# Nanobody mutations against a GspH domain protein

The target is the general secretion pathway GspH domain-containing protein of Desulfohalobium retbaense.

Target sequence: MISSQGAELRSAVRSTRSHLMQARLEALKRYSTITFSLSQNGYNATNSDGNVLLFSKKFPRGVSAVVSSENEEFNFTPLGVVKNKNGRAKSFVFDVKNNKNDSVRMRISAAGNIKVMD

Starting nanobody, numbered sequentially along the chain: QVQLVESGGGLVQTGGSLRLSCAASGRTDDIQNMGWFRQAPGKEREFVSSIQWIVGKTFYANSVKGRFTISRDNAKNTVYLQMNSLKAEDTAVYYCAAGTRPIAAGRSPSDYAYWGQGTQVTVSS

Here is the predicted structure of the unmutated complex.
């Protein structure tokens, strides 16, 4: 039997993947950099100067991301390459977890591919 | 709603430091942004700094960059403003603000629905 916390985790992961894909597609569509910001509590996406918000999402109660600092930023560029704040092409990996120690790992490659890894 | 209480204001000499705090209470689950504004006598309320509550991204007015640092404690629903290298022109009433709409940097007073009563900061030469 799947617990409600396990179902909430999988739903949050699906939503996060969809929003990452949206940010990538918006960068291509707008031909401009879209910055994705991720914290323990949720994420958002903005244009490069931060003045236009595309979306802002809070993880459901009991779900969080594991991040190495207070937040992580990565940039979806107009040509599909994912870069860090210093302009270097980079892949990103983070876990999304619940209060039951279930976790799901997500990876965004420098080429812009978004993968849910178990 | 949301209630905001500022503290930490006072009198300080030029070059000194102060740390402001703003504690939020009430329906705090809806907070999307918190920020600091200031108003000197005879002037409009101006943006100082803000933090996106969910992701922790910070924004600053050009006049305070490098001198002021906004930070938060999510467990206490509290935002802080560390003010270093204070100048006479920093003298003002400082207001804490909270917004519940998803917004980008939150540089406009109209981005925020809730306001504290303010705390006086006076920088003397």
């Amino acid at each position: 039997m799947i617990s409600s916390q396990g179902a909430e985790l999988r739903s949050a992961v699906r939503s996060t993947r969809s929003h990452l894909m949206q940010a990538r597609l918006e960068a291509l569509k707008r031909y401009s950099t879209i910055t994705f910001s991720l914290s323990q509590n949720g994420y958002n996406a903005t244009n490069s100067d931060g003045n236009v918000l595309l979306f802002s999402k809070k993880f459901p109660r009991g779900v969080s991301a594991v991040v190495s600092s207070e937040n992580e930023e990565f940039n979806f560029t107009p040509l599909g390459v994912v870069k860090n704040k210093n302009g270097r092409a980079k892949s990103f990996v983070f876990d999304v977890k619940n209060n039951k120690n279930d976790s799901v790992r997500m990876r965004i490659s420098a080429a812009g591919n978004i993968k849910v890894m178990d | 709603q949301v209630q905001l209480v500022e503290s930490g204001g006072g009198l300080v000499q030029t070059g000194g430091s102060l740390r402001l705090s703003c504690a939020a209470s009430g329906r705090t689950d809806d907070i999307q942004n918190m920020g600091w504004f200031r108003q000197a006598p005879g002037k409009e309320r101006e943006f100082v700094s803000s933090i996106q509550w969910i992701v922790g991204k910070t924004f600053y007015a050009n006049s305070v960059k490098g001198r002021f640092t906004i930070s938060r404690d999510n467990a206490k629903n509290t935002v802080y403003l560390q003010m270093n290298s204070l100048k006479a022109e920093d003298t003002a009433v400082y207001y804490c603000a909270a917004g519940t709409r998803p917004i980008a940097a939150g540089r406009s007073p109209s981005d925020y629905a809730y306001w504290g009563q303010g705390t006086q900061v006076t920088v003397s030469s």

Every structure here is computed, and every verdict on binding comes from a predicted interface score rather than a measurement.

## Round 1: leucine in place of Gln32

What happens with leucine at this polar position in the nanobody's CDR1?

Prediction: The score is about level, so the starting design remains the parent sequence. Gln32 hydrogen-bonds to target Ser56, whereas leucine rests against target Leu53. In CDR3, Pro102 and Ala104 gain backbone hydrogen bonds to target Leu53 and Asn51, while binder Ile54 leaves target Lys57. The trades appear to cancel.

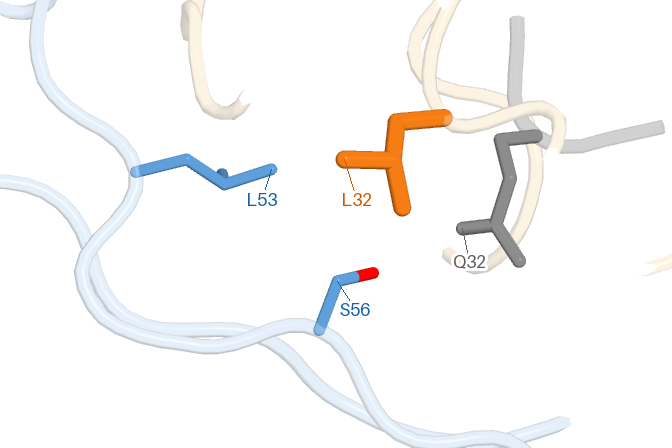
Leucine in place of Gln32 near target Leu53 and Ser56, with the old side chain gray, the new one orange and target residues blue. Dashes in these pictures mark polar contacts in a single prediction; the discussion ignores those that don't recur across predictions.

## Round 2: leucine in place of Val55

How does a slightly longer side chain fare in CDR2?

Prediction: The mutant is a far poorer predicted binder. Val55 nestles against target Ser37, Tyr43 and Asn44, with a backbone hydrogen bond to Asn71. With leucine, no reliable bound arrangement emerges, suggesting little spare room against these strands.

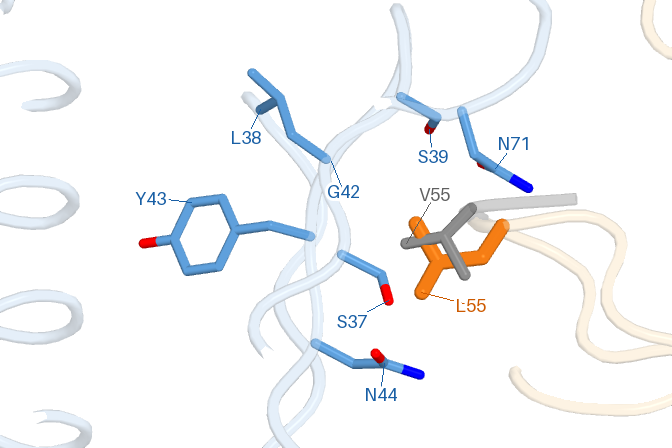
Leucine in place of Val55, with target Ser37, Tyr43, Asn44 and Asn71.

## Round 3: threonine in place of Val55

What if the size stays but the polarity changes?

Prediction: This is a large predicted loss, and the complex cannot be modelled with confidence. Threonine nearly matches valine's shape but swaps a methyl for a hydroxyl, which may be costly to bury. The site seems to need nonpolar character as well as fit.

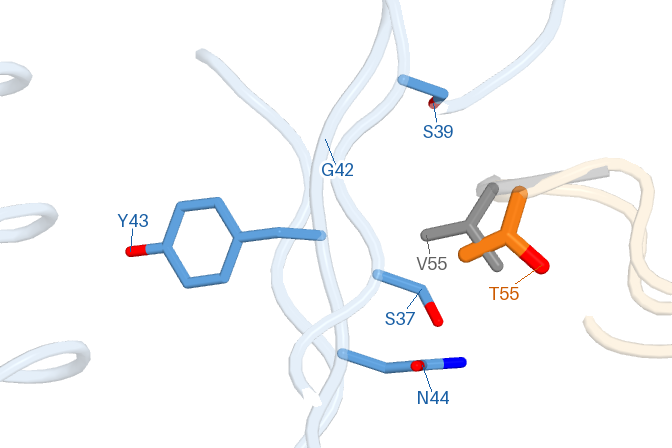
Threonine in place of Val55, with target Ser37, Tyr43 and Asn44.

## Round 4: leucine in place of Ile54

Does moving a branch point in CDR2 matter?

Prediction: Leucine comes out ahead in the prediction and enters the parent sequence. It keeps isoleucine's backbone hydrogen bond to target Ser39 and its contacts with Gly42, Lys57 and Lys58, and also reaches Asn41. Branching farther from the backbone may suit this surface, where lysine stems offer nonpolar contact. Elsewhere, binder Phe59 meets target Gly50, and Gln32 loses its bond to target Ser56.

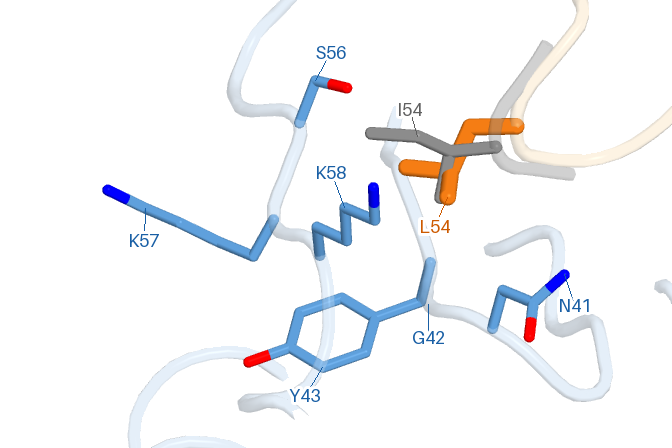
Leucine in place of Ile54, with target Asn41, Gly42, Lys57 and Lys58.

## Round 5: leucine in place of Gln32

How does this CDR1 mutation behave alongside Leu54?

Prediction: It is now far inferior by the score. Neither glutamine nor leucine holds a steady target contact here, so the contacts leave the drop unexplained. A mutation's effect can evidently depend on the surrounding sequence.

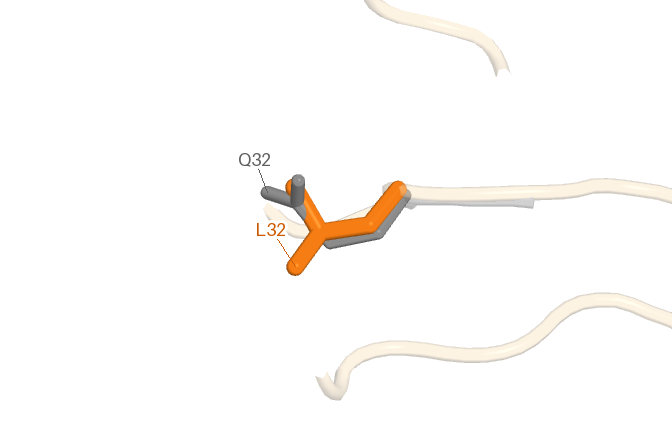
Leucine in place of Gln32, with no target residue close enough to be drawn.

## Round 6: valine in place of Ile103

What does trimming one carbon from CDR3 do?

Prediction: There is no clear predicted gain or loss, and the parent sequence stands. Both side chains only graze target Leu53, so that carbon probably contributes little. Binder Phe59 leaves target Gly50 at no evident cost.

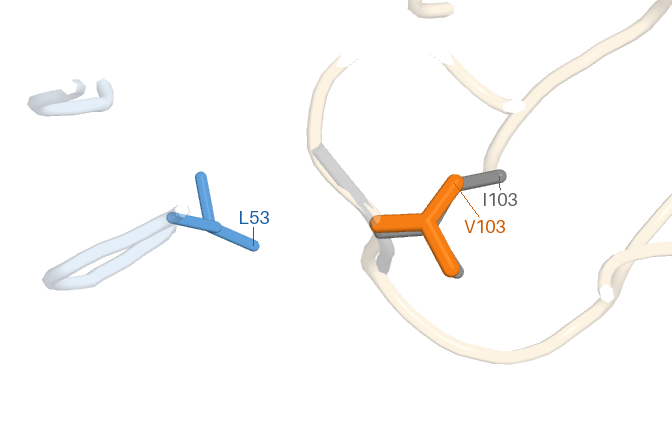
Valine in place of Ile103, beside target Leu53.

## Round 7: glutamine in place of Leu54

How does an amide compare with leucine here?

Prediction: The mutant falls far behind in the prediction, with no trustworthy placement on the target. Glutamine might seem a natural partner for target Asn41, Lys57 and Lys58, but leucine's nonpolar contact with them is apparently hard to replace.

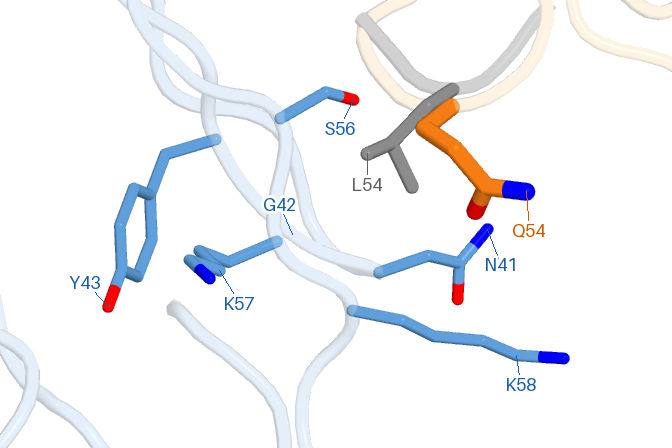
Glutamine in place of Leu54, with target Asn41, Gly42, Lys57 and Lys58.

## Round 8: threonine in place of Ala104

What comes of a larger, polar residue at this CDR3 position?

Prediction: The result is a poorer predicted binder. Threonine retains alanine's contacts with target Asn51, Val52 and Leu53, and adds a hydrogen bond to the Gly50 backbone. Extra contact does not ensure a better score; the branched side chain may strain the loop's fit.

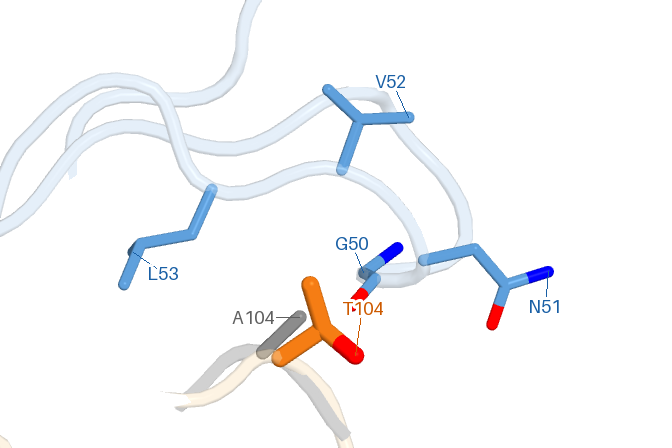
Threonine in place of Ala104, with target Gly50, Asn51, Val52 and Leu53.

## Round 9: leucine in place of Gln32, tyrosine in place of Ala105, aspartate in place of Ala113

What happens when CDR1 and CDR3 change together?

Prediction: The combination is superior by the score and becomes the parent sequence. Leu32 gains a nonpolar partner in target Leu53. Position 105 trades a backbone hydrogen bond with target Gly50 for one with Asn51, while position 113 has no steady target contact before or after.

Binder Pro102 also pairs with the backbone of target Leu53, Val55 reaches target Ser39, and Ala104 gains target Thr46 while leaving Val52. Binder Phe59 leaves target Gly50. CDR3 may be better seated, but no single mutation can take the credit.

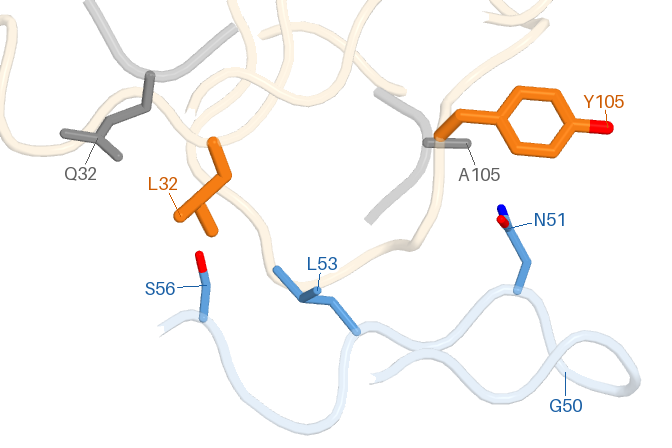
Tyrosine in place of Ala105 and leucine in place of Gln32, with target Gly50, Asn51, Leu53 and Ser56.

## Round 10: leucine in place of Val55, arginine in place of Lys57, histidine in place of Tyr105

How do three fairly conservative mutations add up?

Prediction: They bring a large predicted loss and no dependable model of the complex. In the parent sequence, binder Lys57 forms a salt bridge with target Glu73, and Tyr105 bonds through its backbone to target Asn51. Given round 2, Leu55 could explain the drop, leaving arginine and histidine unjudged.

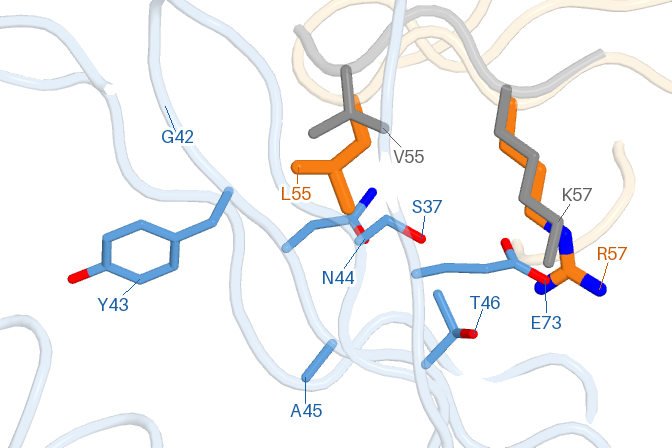
Leucine in place of Val55 and arginine in place of binder Lys57, laid onto the parent sequence's pose near target Tyr43, Asn44 and Glu73.

## Round 11: aspartate in place of Tyr105

What if a short acid replaces the aromatic ring?

Prediction: Aspartate comes out behind in the prediction. It keeps the backbone hydrogen bond to target Asn51 and adds one from its side chain, while Pro102 settles against target Leu53. These additions do not explain the loss; partly shielding a charge from water may cost more than they return.

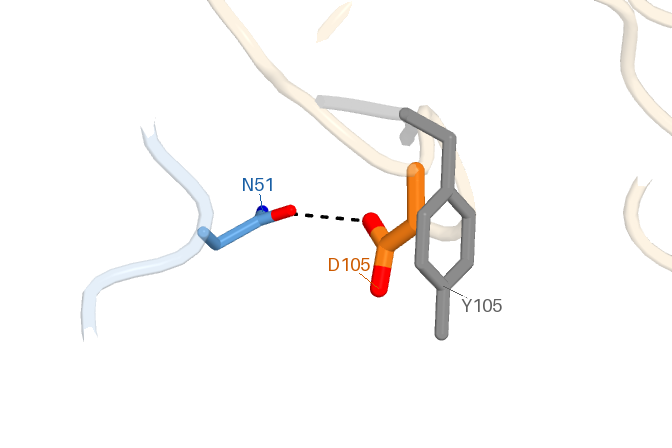
Aspartate in place of Tyr105, beside target Asn51.

## Round 12: phenylalanine in place of Leu54

How does a bigger nonpolar group fare here?

Prediction: It is markedly inferior by the score. Phenylalanine keeps the backbone bond to target Ser39 and contact with Lys58, but loses Asn41, Gly42 and Lys57. Neighbouring Val55 also loses its bond to target Asn71. The rigid ring seems to unseat CDR2, and added CDR3 contacts do not compensate.

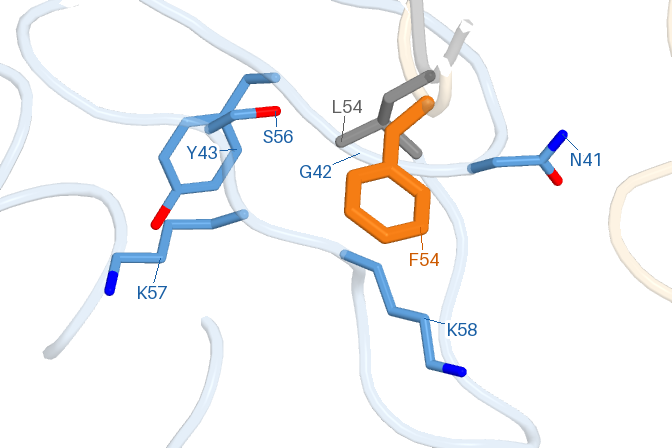
Phenylalanine in place of Leu54, with target Asn41, Gly42, Lys57 and Lys58.

## Round 13: glutamate in place of Pro102

What does a flexible, charged residue do at this point in CDR3?

Prediction: The predicted loss is large. Glutamate touches target Leu53 and Ser56 and hydrogen-bonds to the latter, but proline's backbone pairing with Leu53 disappears. Proline's ring may hold the loop in the shape that pairing requires.

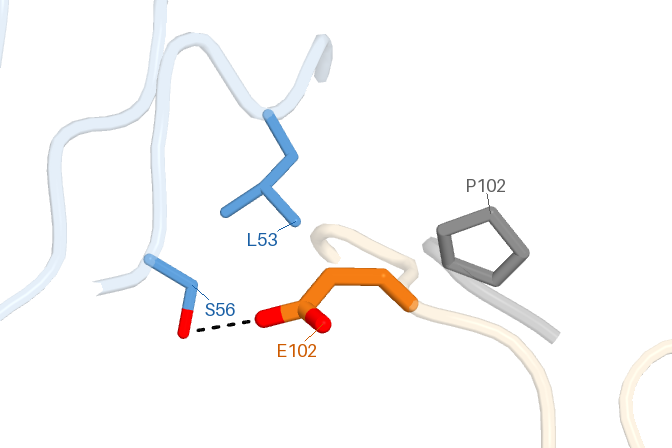
Glutamate in place of Pro102 near target Leu53 and Ser56, with the old binder laid onto the new pose.

## Round 14: serine in place of Leu54, leucine in place of Gly56, isoleucine in place of Tyr105

What follows from redistributing bulk across CDR2 and CDR3?

Prediction: This is a much poorer predicted binder, and its position on the target is uncertain. Serine removes most of Leu54's nonpolar surface, leucine adds bulk where Gly56 skims target Glu70 and Asn71, and isoleucine adds branching near target Asn51. Any of these could contribute.

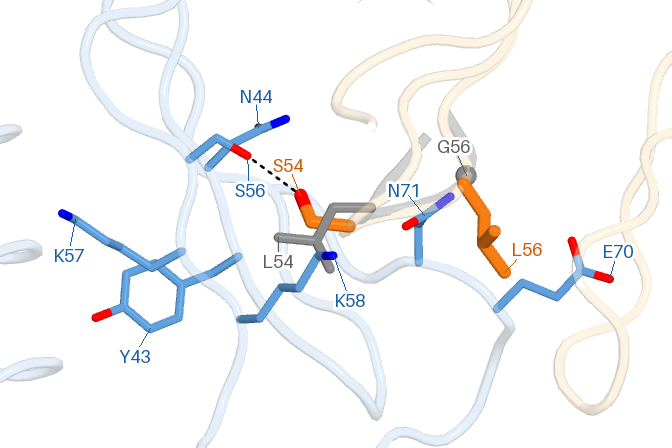
Serine in place of Leu54 and leucine in place of Gly56, with target Lys57, Lys58, Glu70 and Asn71.

## Round 15: glutamate in place of Val55

How does a negative charge fare at this CDR2 position?

Prediction: The mutant lands far behind in the prediction, without a credible bound model. Glutamate is both longer and more polar than valine, so it probably fits poorly among target Ser37, Ser39, Tyr43 and Asn44.

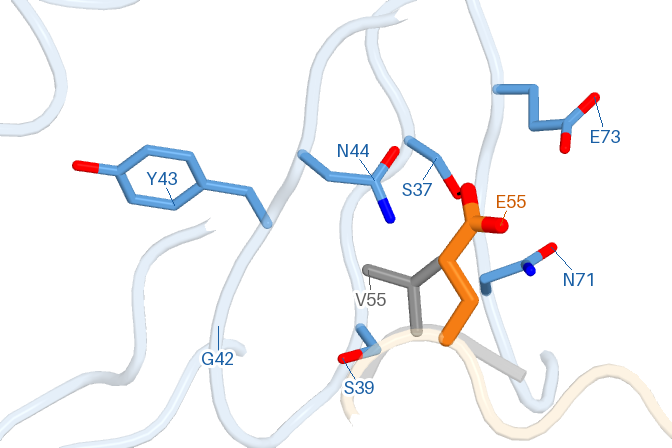
Glutamate in place of Val55, with target Ser37, Ser39, Tyr43 and Asn44.

## Round 16: leucine in place of Val55

What does this mutation do by itself in the current parent sequence?

Prediction: It gives a large predicted loss. Leucine still touches target Ser37, Tyr43 and Asn44, but loses Ser39 and the backbone bond to Asn71. Binder Leu54 also loses its bond to target Ser39 and its contacts with Asn41 and Gly42. One extra carbon appears to lever CDR2 away.

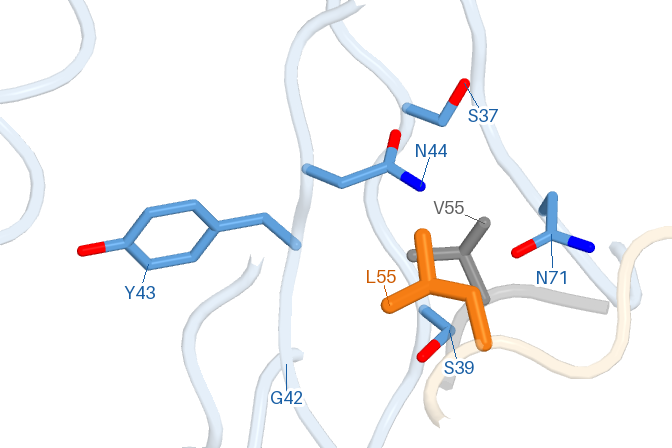
Leucine in place of Val55, with target Ser37, Ser39, Gly42 and Asn71.

## Round 17: serine in place of Pro102, leucine in place of Ile103, asparagine in place of Tyr105

How does CDR3 respond to three simultaneous mutations?

Prediction: The design is far inferior by the score, and no convincing complex emerges. Pro102 and Tyr105 supply backbone bonds to target Leu53 and Asn51, while Ile103 only brushes that stretch. Losing proline's rigidity is a plausible cause, though these mutations cannot be separated.

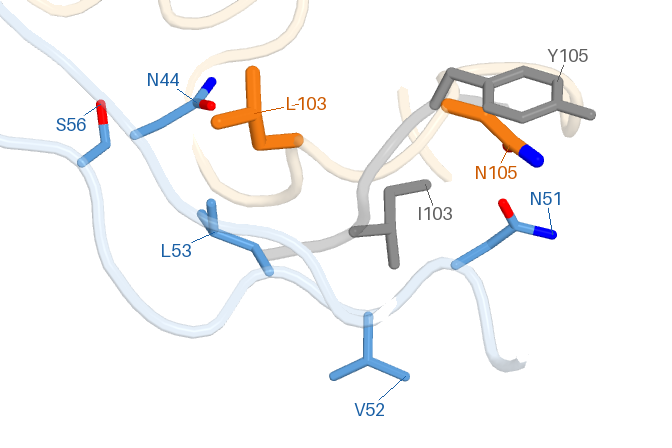
Leucine in place of Ile103 and asparagine in place of Tyr105, with target Asn51, Val52 and Leu53.

## Round 18: threonine in place of Ala104

How does threonine fare with Tyr105 next door?

Prediction: This time the predicted loss is large, and the binder has no reliable placement. Ala104 now sits against target Thr46 and Asn51, with backbone hydrogen bonds to Asn51. That close approach probably leaves even less room for branching than in round 8.

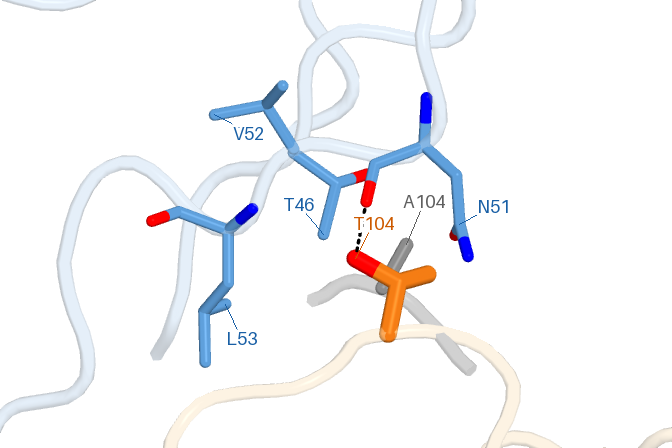
Threonine in place of Ala104, with target Thr46, Asn51, Val52 and Leu53.

## What the predictions favor

The best design is the parent sequence from round 9, carrying Leu32, Leu54, Tyr105 and Asp113. It is a far better predicted binder than the start, with a confidently modelled interface.

Final sequence: QVQLVESGGGLVQTGGSLRLSCAASGRTDDILNMGWFRQAPGKEREFVSSIQWLVGKTFYANSVKGRFTISRDNAKNTVYLQMNSLKAEDTAVYYCAAGTRPIAYGRSPSDYDYWGQGTQVTVSS

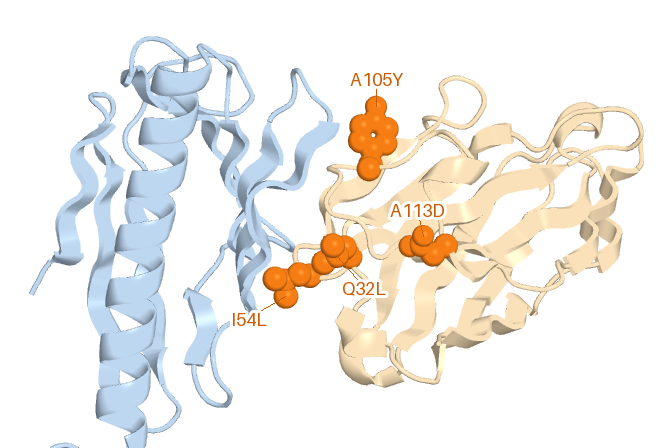
The whole final complex, with the target pale blue, the binder pale orange and side chains that differ from the start as orange spheres.

In CDR2, the predictions favor closely fitted aliphatic side chains: leucine at 54 against target Asn41, Gly42, Lys57 and Lys58, and valine at 55 against target Ser37, Ser39, Tyr43 and Asn44. Around them, binder Gln52 hydrogen-bonds to target Asn44, while binder Lys57 and framework Arg72 form salt bridges with target Glu73 and Glu70, though none is tested alone.

In CDR3, they favor backbone pairing with target Asn51 and Leu53, supported by proline at 102, a small alanine at 104, and tyrosine over aspartate at 105. Position 103 tolerates valine, and the value of nonpolar Leu32 depends on context.

The changes to avoid are polar or bulkier residues at 54 and 55, branching at 104, and giving up Pro102's backbone pairing for a side-chain hydrogen bond.